Engineer: The target is a bacterial Peptidase A9 domain-containing protein, and the sequence here may be only one domain of it. The binder is a minibinder of 81 residues.
Target sequence: MSKYNPLWQHLQNNKTDLITLSFDEIKDILGFPIDHSFLNYKKETRIYGYEVKKIFLKEKKIVFVKYEG
Starting binder: NEEELLEGLSEEDQNMLQGLLIYAAVLGEKLYNAVMRAIKSGDKKAFKKYVKLAAKIANDQDLLNKTDQYLKVFDKAVRAQ

The two are predicted to dock like this:
């Protein structure tokens, strides 16, 4: 389990096919802001049933989709 | 926008560079814009400075230790343009 586990559980509890979260919403869920390492955890996100679809840096949001591996 | 800068990079290199851009955006709009400008202009000296500045602002020793790795990704991204 990584420091991002609260985020993965939030995605699992949501259960929708597509989930969009702002950087601020993610910070609120985690208790800390995302950092440069975030994308190193792509495999962990998929284990929890989601994957990062797109990151909108200008809009400061991330789109997650259900991973049906 | 940033998608064009990632074109031609391996998935691992894309993750590194995009992760840095995420971090810069989290730390401040001015820093994000500065990093983006350095990549678009191919200014390696400026890019190195901004990576180290981000590490200092965030008190992030892991990022500081990886400065050379980010410089290698920078070189690849500039060549892909």
């Amino acid at each position: 389990m990584s420091k991002y586990n609260p985020l993965w559980q939030h995605l699992q509890n949501n259960k929708t096919d597509l989930i969009t979260l702002s950087f601020d919403e993610i910070k609120d869920i985690l208790g800390f802001p995302i950092d440069h390492s975030f994308l190193n955890y792509k495999k962990e996100t998929r284990i929890y049933g989601y994957e990062v679809k797109k990151i909108f840096l200008k809009e400061k949001k991330i789109v997650f989709v259900k991973y049906e591996g | 926008n940033e998608e064009e800068l990632l074109e031609g990079l391996s998935e691992e290199d894309q993750n590194m560079l995009q992760g840095l851009l995420i971090y810069a955006a989290v730390l401040g709009e001015k820093l994000y814009n500065a990093v983006m400008r350095a990549i678009k202009s191919g200014d390696k000296k400026a890019f190195k400075k901004y990576v180290k500045l981000a590490a200092k602002i965030a008190n992030d020793q892991d990022l500081l230790n990886k400065t050379d790795q980010y410089l290698k990704v920078f070189d690849k991204a500039v060549r892909a343009q």
How does the starting design sit on the target?

Analyst: Mostly through its second helix. There, binder residue I22 is the most buried contact, resting against the target's F23, I34, L39, I55 and L57. Around it, binder V26 meets the target's F23, P33 and I34, L21 meets L57, and Q18 meets L39 and I55. N15 packs against the target's L39 and K42 and hydrogen-bonds to K42, while Y23 lies over D35 and H36. Elsewhere on the binder, E3 pairs with the target's K54, E2 and Y32 touch L57, and D60, D62 and L63 gather around H36. So the target offers a greasy patch with lysines on one side and a loop holding D35 and H36 on another.

Engineer: How far can these statements be trusted?

Analyst: They are all computed: the structures are models, and each verdict on binding is a prediction drawn from a modelled interface, not a measurement.

Engineer: The first round puts a charge in the greasy part: V to K at position 26. What does that do?

Analyst: V26 fills a spot against the target's F23, P33 and I34. The edit is expected to hurt, so the starting design remains the incumbent. The model no longer settles on a reliable placement for the binder, so there are no new contacts to read. A likely reason is that lysine's charge is poorly suited to a surface made of phenylalanine, proline and isoleucine.

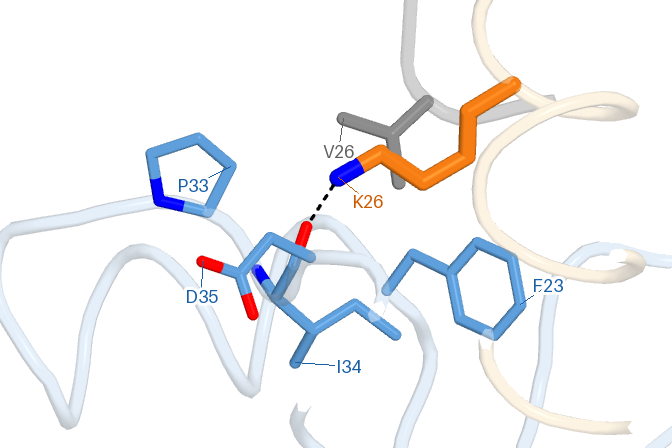
V to K at position 26 of the binder, with the old side chain in gray, the new one in orange and the target's F23, P33, I34 and D35 in blue. In every panel, a dashed line is a polar contact in that particular model; only those that persist from model to model count as bonds in the text.

Engineer: Next come two edits together, L to F at position 21 and V to H at position 26. L21 touches the target's L57, and V26 has the contacts just described. What happens?

Analyst: Together they are expected to hurt, and neither is kept. Again the pose is too uncertain to give contacts. Histidine is more polar than valine, which may cost something beside those greasy target residues, but the larger ring at position 21 could also be to blame. This round can't separate them.

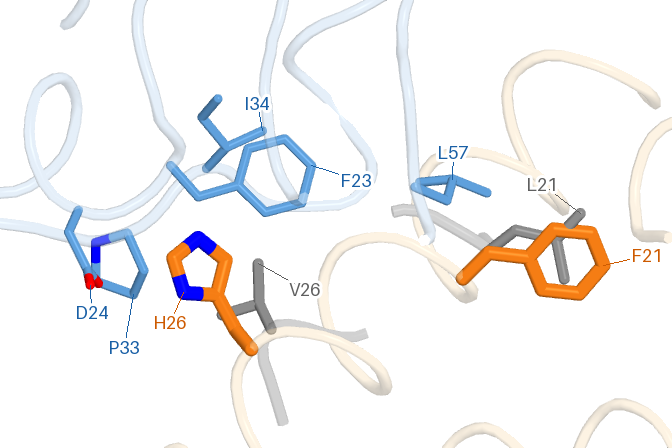
L to F at position 21 and V to H at position 26, with the target's F23, D24, P33, I34 and L57.

Engineer: What about G to Q at position 19? Glycine has no side chain to lose.

Analyst: True, and G19 only grazes the target's D35, H36 and L39. Even so, this edit is expected to hurt, and the incumbent stands. The binder's placement becomes unreliable in the model. Perhaps the helix runs so close to the target here that a long side chain has little room.

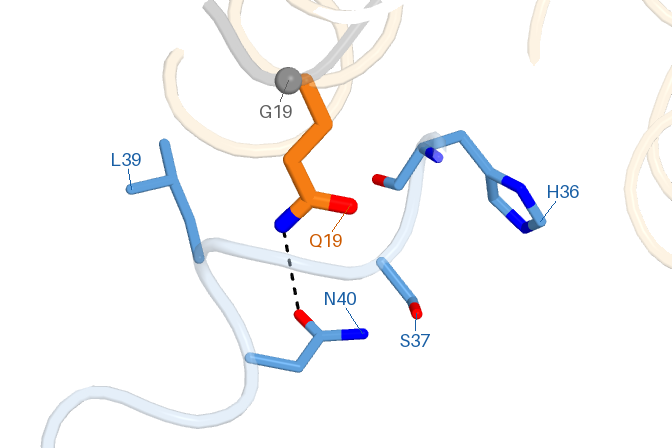
G to Q at position 19, with the target's H36, S37, L39 and N40.

Engineer: The next round changes two neighbours, I to M at position 22 and Y to R at position 23. That touches the central contact and the residue over D35 and H36.

Analyst: The pair is expected neither to help nor to hurt, so the incumbent is unchanged. M22 still packs against the target's I34, L39 and L57 and adds D35 and H36, but loses F23 and I55. R23 keeps its packing on H36 and gains a hydrogen bond to it, while its contact with D35 goes. Further off, binder E11 forms a salt bridge with the target's K43, but N15 loses its contacts with L39 and K42. The gains and losses may roughly cancel.

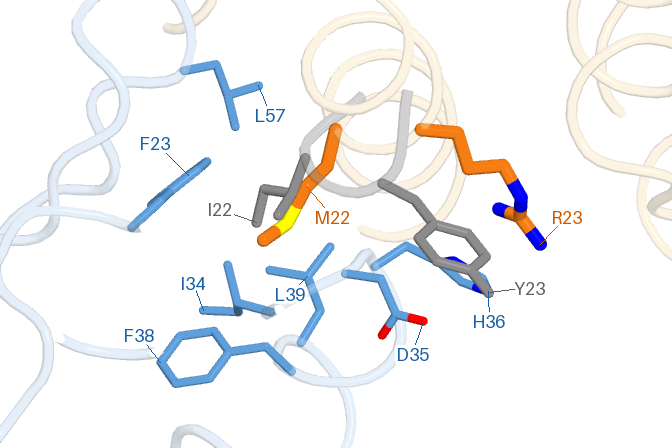
I to M at position 22 and Y to R at position 23, with the target's F23, I34, D35, H36, F38, L39 and L57.

Engineer: Now a small one: E to D at position 11, where the glutamate just grazes the target's K42.

Analyst: Little change is expected, and the incumbent stays. D11 has no lasting contact with the target, and nearby N15 loses its packing on K42, though not its other contacts. The edit keeps the negative charge and shortens the side chain. Since E11 had little contact to begin with, there was probably little to lose.

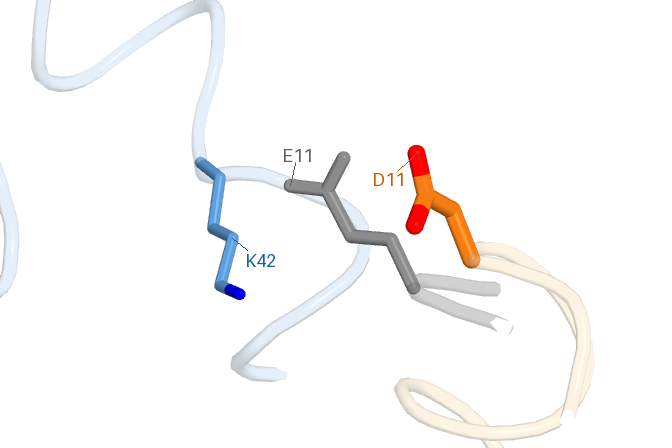
E to D at position 11, with the target's K42.

Engineer: Then N to D at position 15 along with Q to E at position 18. Both turn a neutral polar residue into an acid. N15 packs on the target's L39 and K42 with a hydrogen bond to K42, and Q18 packs on L39 and I55.

Analyst: This pair is expected to help, and by a wide margin. Both edits are carried forward, so the incumbent now has D15 and E18. D15 still packs on L39 and now forms a salt bridge with K42. E18 keeps L39 but gives up I55. The likely reason is charge: an acid suits a lysine better than a neutral amide does. The contacts point to D15, but the two edits were never tried apart, so the credit stays shared.

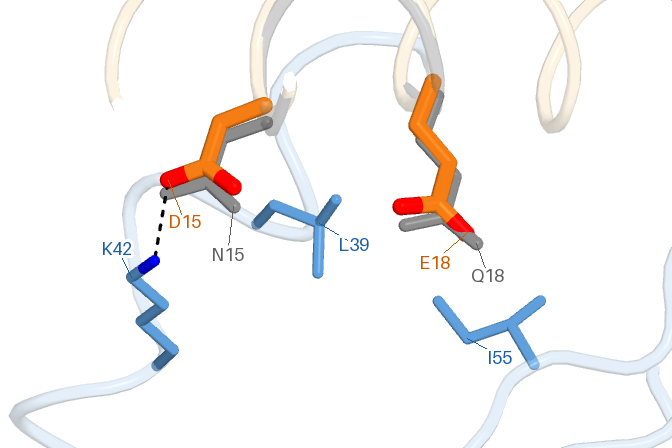
N to D at position 15 and Q to E at position 18, with the target's L39, K42 and I55.

Engineer: With that as the incumbent, the next round goes back to position 19 with G to S, and adds D to H at position 60. D60 sits near the target's D35, which carries the same charge.

Analyst: One might expect relief from removing that like charge, yet the pair is expected to hurt badly. Both edits are dropped. The model finds no dependable placement for the binder, so the contacts can't say which edit did the damage. Serine is small, but like glutamine it puts a side chain where glycine had none, which may be part of the problem.

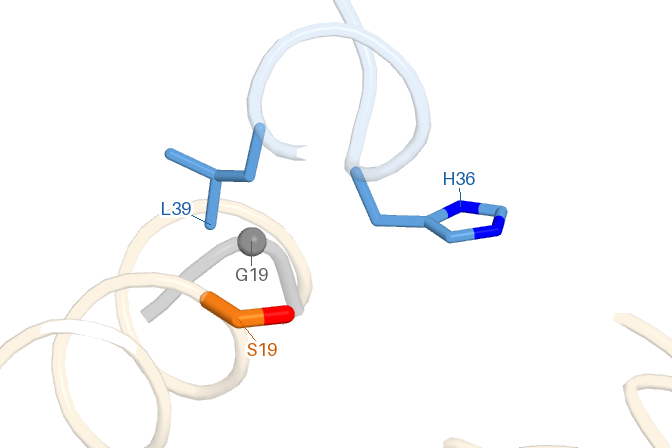
G to S at position 19, with the target's H36 and L39.

Engineer: I to L at position 22 looks gentle: same size, still greasy. I22 now packs against the target's I34, L39, I55 and L57.

Analyst: Gentle or not, it is expected to hurt badly, and isoleucine stays. L22 reaches the target's F23 and F38 and keeps I34, I55 and L57, but loses L39. Binder L21 also loses L57, while E11 packs on K42 and D60 hydrogen-bonds to H36. That list has as many gains as losses, so the contacts don't explain so large a drop. Leucine does branch at a different point from isoleucine, and the fit may suffer for it.

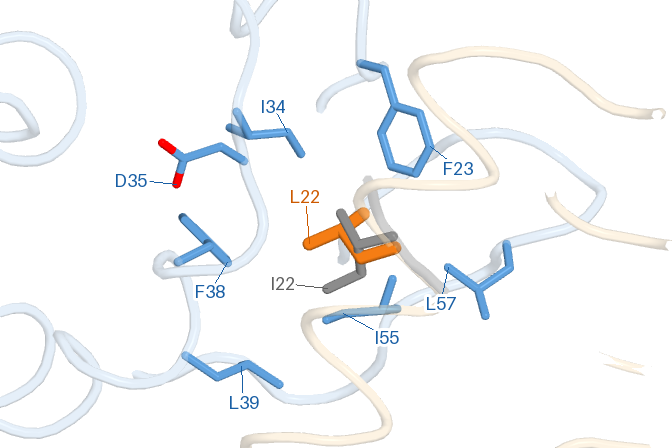
I to L at position 22, with the target's F23, I34, D35, F38, L39, I55 and L57.

Engineer: Next is D to K at position 62, which reverses a charge. D62 packs on the target's H36 and hydrogen-bonds to it.

Analyst: The reversal is expected to hurt, and D62 stays. K62 does no more than brush H36, and the hydrogen bond is gone. Histidine can carry a positive charge itself, so a lysine is probably a poorer partner for it than an aspartate.

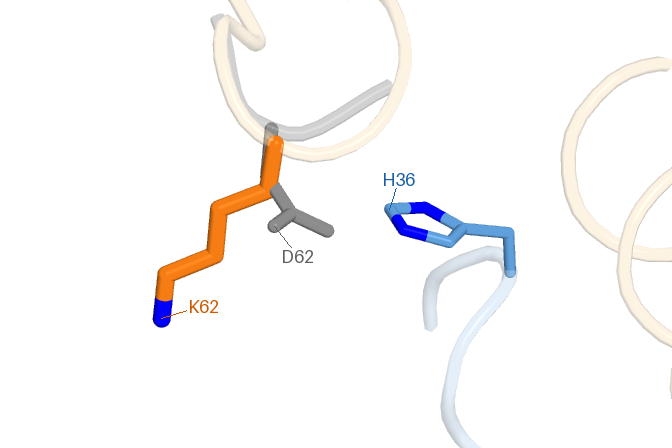
D to K at position 62, with the target's H36.

Engineer: Position 23 again, this time alone: Y to Q. The tyrosine packs on the target's D35 and H36. Does giving up the ring cost anything?

Analyst: Not in the prediction. The edit is expected to help, again by a wide margin, and Q23 joins D15 and E18 in the incumbent. Q23 still packs on D35 and H36, and its side chain now hydrogen-bonds to the backbone of H36. Around it, binder D60 and Y70 gain hydrogen bonds to H36, and the backbone of A25 gains one to K60, while D62 loses its packing on H36. A plausible reason is that a compact polar side chain can satisfy this polar loop and still pack on it.

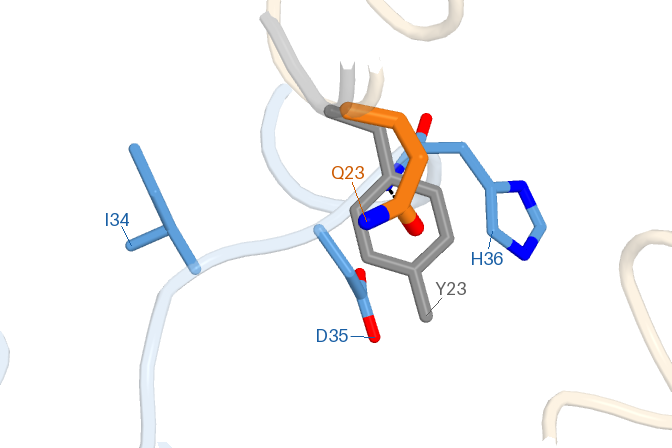
Y to Q at position 23, with the target's I34, D35 and H36.

Engineer: The following round has V to I at position 26 and N to G at position 59. In the incumbent, V26 packs on the target's F23, and N59 has no steady contact with the target.

Analyst: The two together are expected to hurt, so both are dropped. I26 keeps F23 and adds I34, and G59 still touches nothing. Binder I22 gains F23 and Y70 packs on H36, but D60 loses its hydrogen bond to H36. More greasy contact comes with a worse prediction, so the contacts don't settle the matter, and either edit could be responsible.

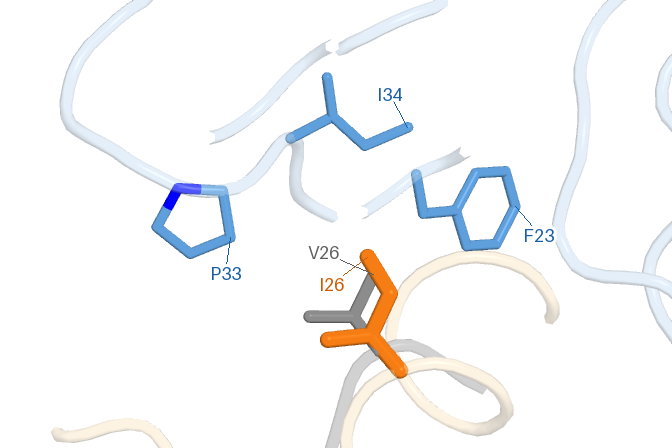
V to I at position 26, with the target's F23, P33 and I34.

Engineer: And L to I at position 20, which only skims the target's H36?

Analyst: No real difference is expected, and the incumbent keeps its leucine. I20 skims H36 in the same way. Binder Y70 gains packing on H36, while the backbone of A25 loses its hydrogen bond to K60. Swapping one greasy residue for another at the edge of the contact probably changes little.

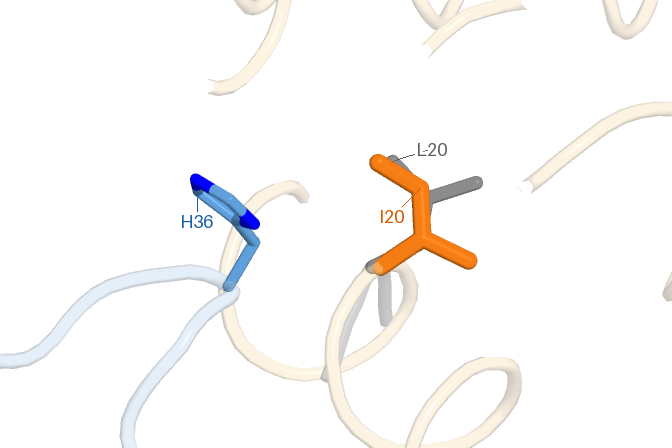
L to I at position 20, with the target's H36.

Engineer: Now two aromatics at once: D to W at position 15 and I to Y at position 22. D15 holds the salt bridge with the target's K42 and packs on L39, and I22 packs on I34, L39, I55 and L57.

Analyst: Together they are expected to hurt badly, and neither is kept. The binder loses any trustworthy placement in the model. Tryptophan can't replace the charge that pairs with K42, and tyrosine is bulkier and more polar than isoleucine. Either could be enough, and the round doesn't tell them apart.

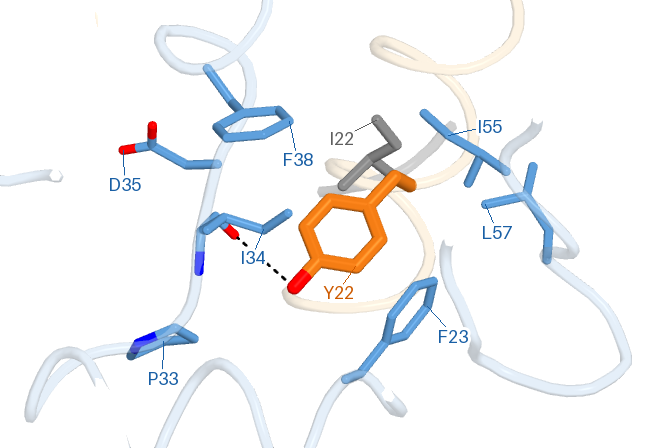
I to Y at position 22, with the target's F23, P33, I34, D35, F38, I55 and L57.

Engineer: Next, Q to R at position 23 with L to F at position 63. Q23 packs on the target's D35 and H36 and bonds to the backbone of H36, and L63 packs on H36.

Analyst: This pair, too, is expected to hurt badly, and the incumbent holds. With no reliable pose, it is unclear what R23 or F63 would touch. Both edits add bulk around H36, which may be too much for that spot, but the blame can't be divided.

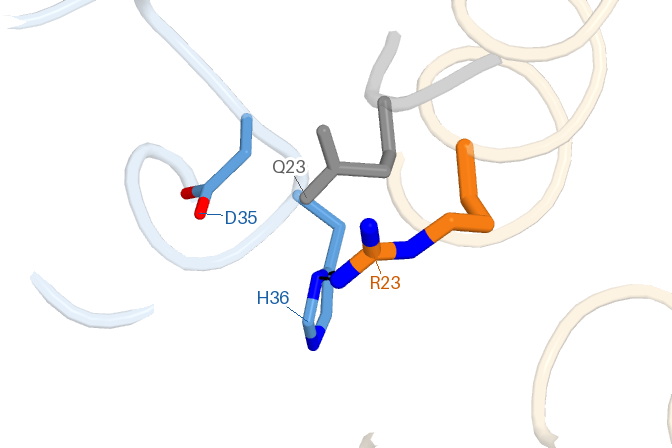
Q to R at position 23, with the target's D35 and H36.

Engineer: Then two edits away from the interface, G to E at position 8 and Q to E at position 14. Neither old residue has a steady contact with the target.

Analyst: Together they are expected to leave binding about where it was, so they aren't adopted. The new glutamates touch nothing on the target either. Binder E2 does lose its packing on L57, and E3 its salt bridge with K54, yet the prediction hardly moves. Those two contacts may therefore carry little weight.

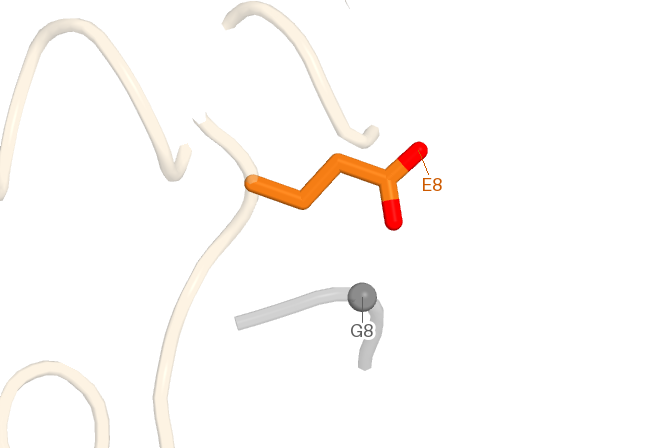
G to E at position 8, with the old binder laid onto the new pose; no target residue is close enough to be drawn.

Engineer: Back to position 23, alone: Q to W. Would a large ring make more of the target's D35 and H36?

Analyst: It does touch more, and is still expected to hurt, so Q23 stays. W23 packs on P33, I34, D35 and H36, but the hydrogen bond to the backbone of H36 is gone. Binder D62 regains packing on H36, while Y70 loses its hydrogen bond there. Losing polar contact with this loop probably matters more than the added surface.

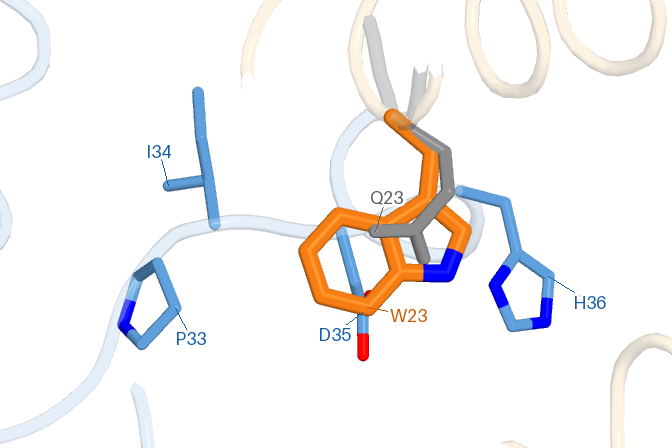
Q to W at position 23, with the target's P33, I34, D35 and H36.

Engineer: Last, D to K at position 60. D60 hydrogen-bonds to the target's H36 but sits near D35, its own charge. Does the opposite charge do better?

Analyst: It is expected to make no clear difference, so D60 stays. K60 forms a salt bridge with D35 and packs on D35 and H36. Against that, it comes near the target's K3, another positive charge, and the hydrogen bonds from D60 and Y70 to H36 are lost. The new attraction may simply be paid for by those losses.

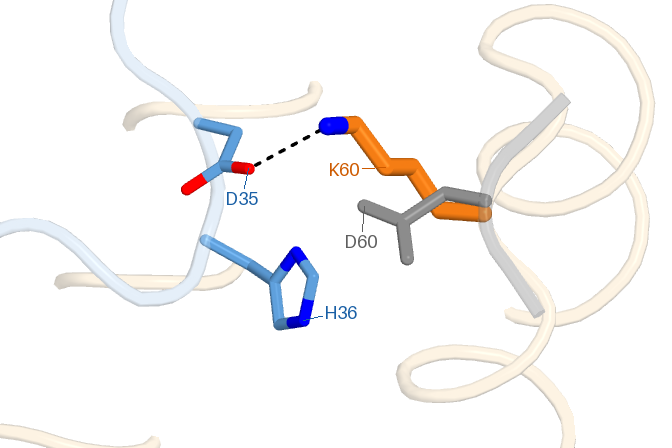
D to K at position 60, with the target's D35 and H36.

Engineer: Which design stands at the end?

Analyst: The one with N15D, Q18E and Q in place of Y at position 23. It is predicted to bind far better than the starting design, and its modelled interface is a confident one.
Final binder: NEEELLEGLSEEDQDMLEGLLIQAAVLGEKLYNAVMRAIKSGDKKAFKKYVKLAAKIANDQDLLNKTDQYLKVFDKAVRAQ

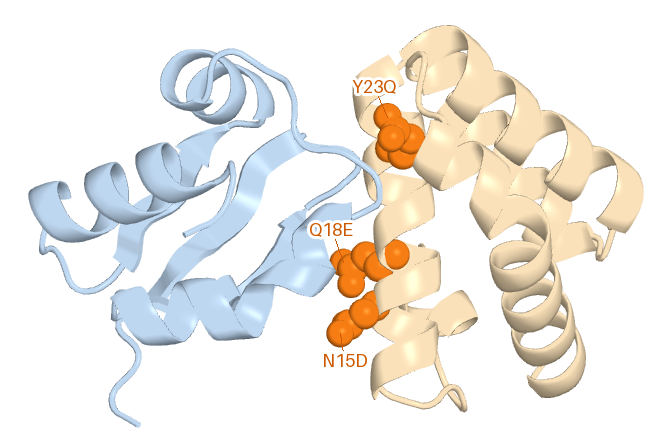
The whole final complex, with the target in pale blue, the binder in pale orange, and the side chains that differ from the start as orange spheres.

Engineer: So what does this target want from a binder?

Analyst: The predictions favor a second helix with a greasy center and polar or charged edges. At its center, position 22 suits isoleucine: leucine alone is far worse, methionine breaks even only alongside another edit, and tyrosine fails in company. Position 26 favors valine against the target's F23. Lysine there is worse, and histidine and isoleucine also fall short, though each was tried with a second edit.

Facing the target's K42, acids at positions 15 and 18 are favored as a pair. Over D35 and H36, position 23 wants a compact polar side chain that can both pack and hydrogen-bond, as glutamine does. Tyrosine and tryptophan do worse there, and arginine never comes out ahead, though it was only tried in pairs. Position 62 favors an aspartate for H36.

What to avoid is a charge against the greasy patch, a lysine facing H36 from position 62, and probably any side chain at position 19, where glutamine alone and serine in a pair both do worse. Positions 11, 20 and 60 each tolerate the single swap tried there without gain. The broader lesson is that more contact isn't always better: W23 touches more of the target than Q23 and is still predicted to bind less well.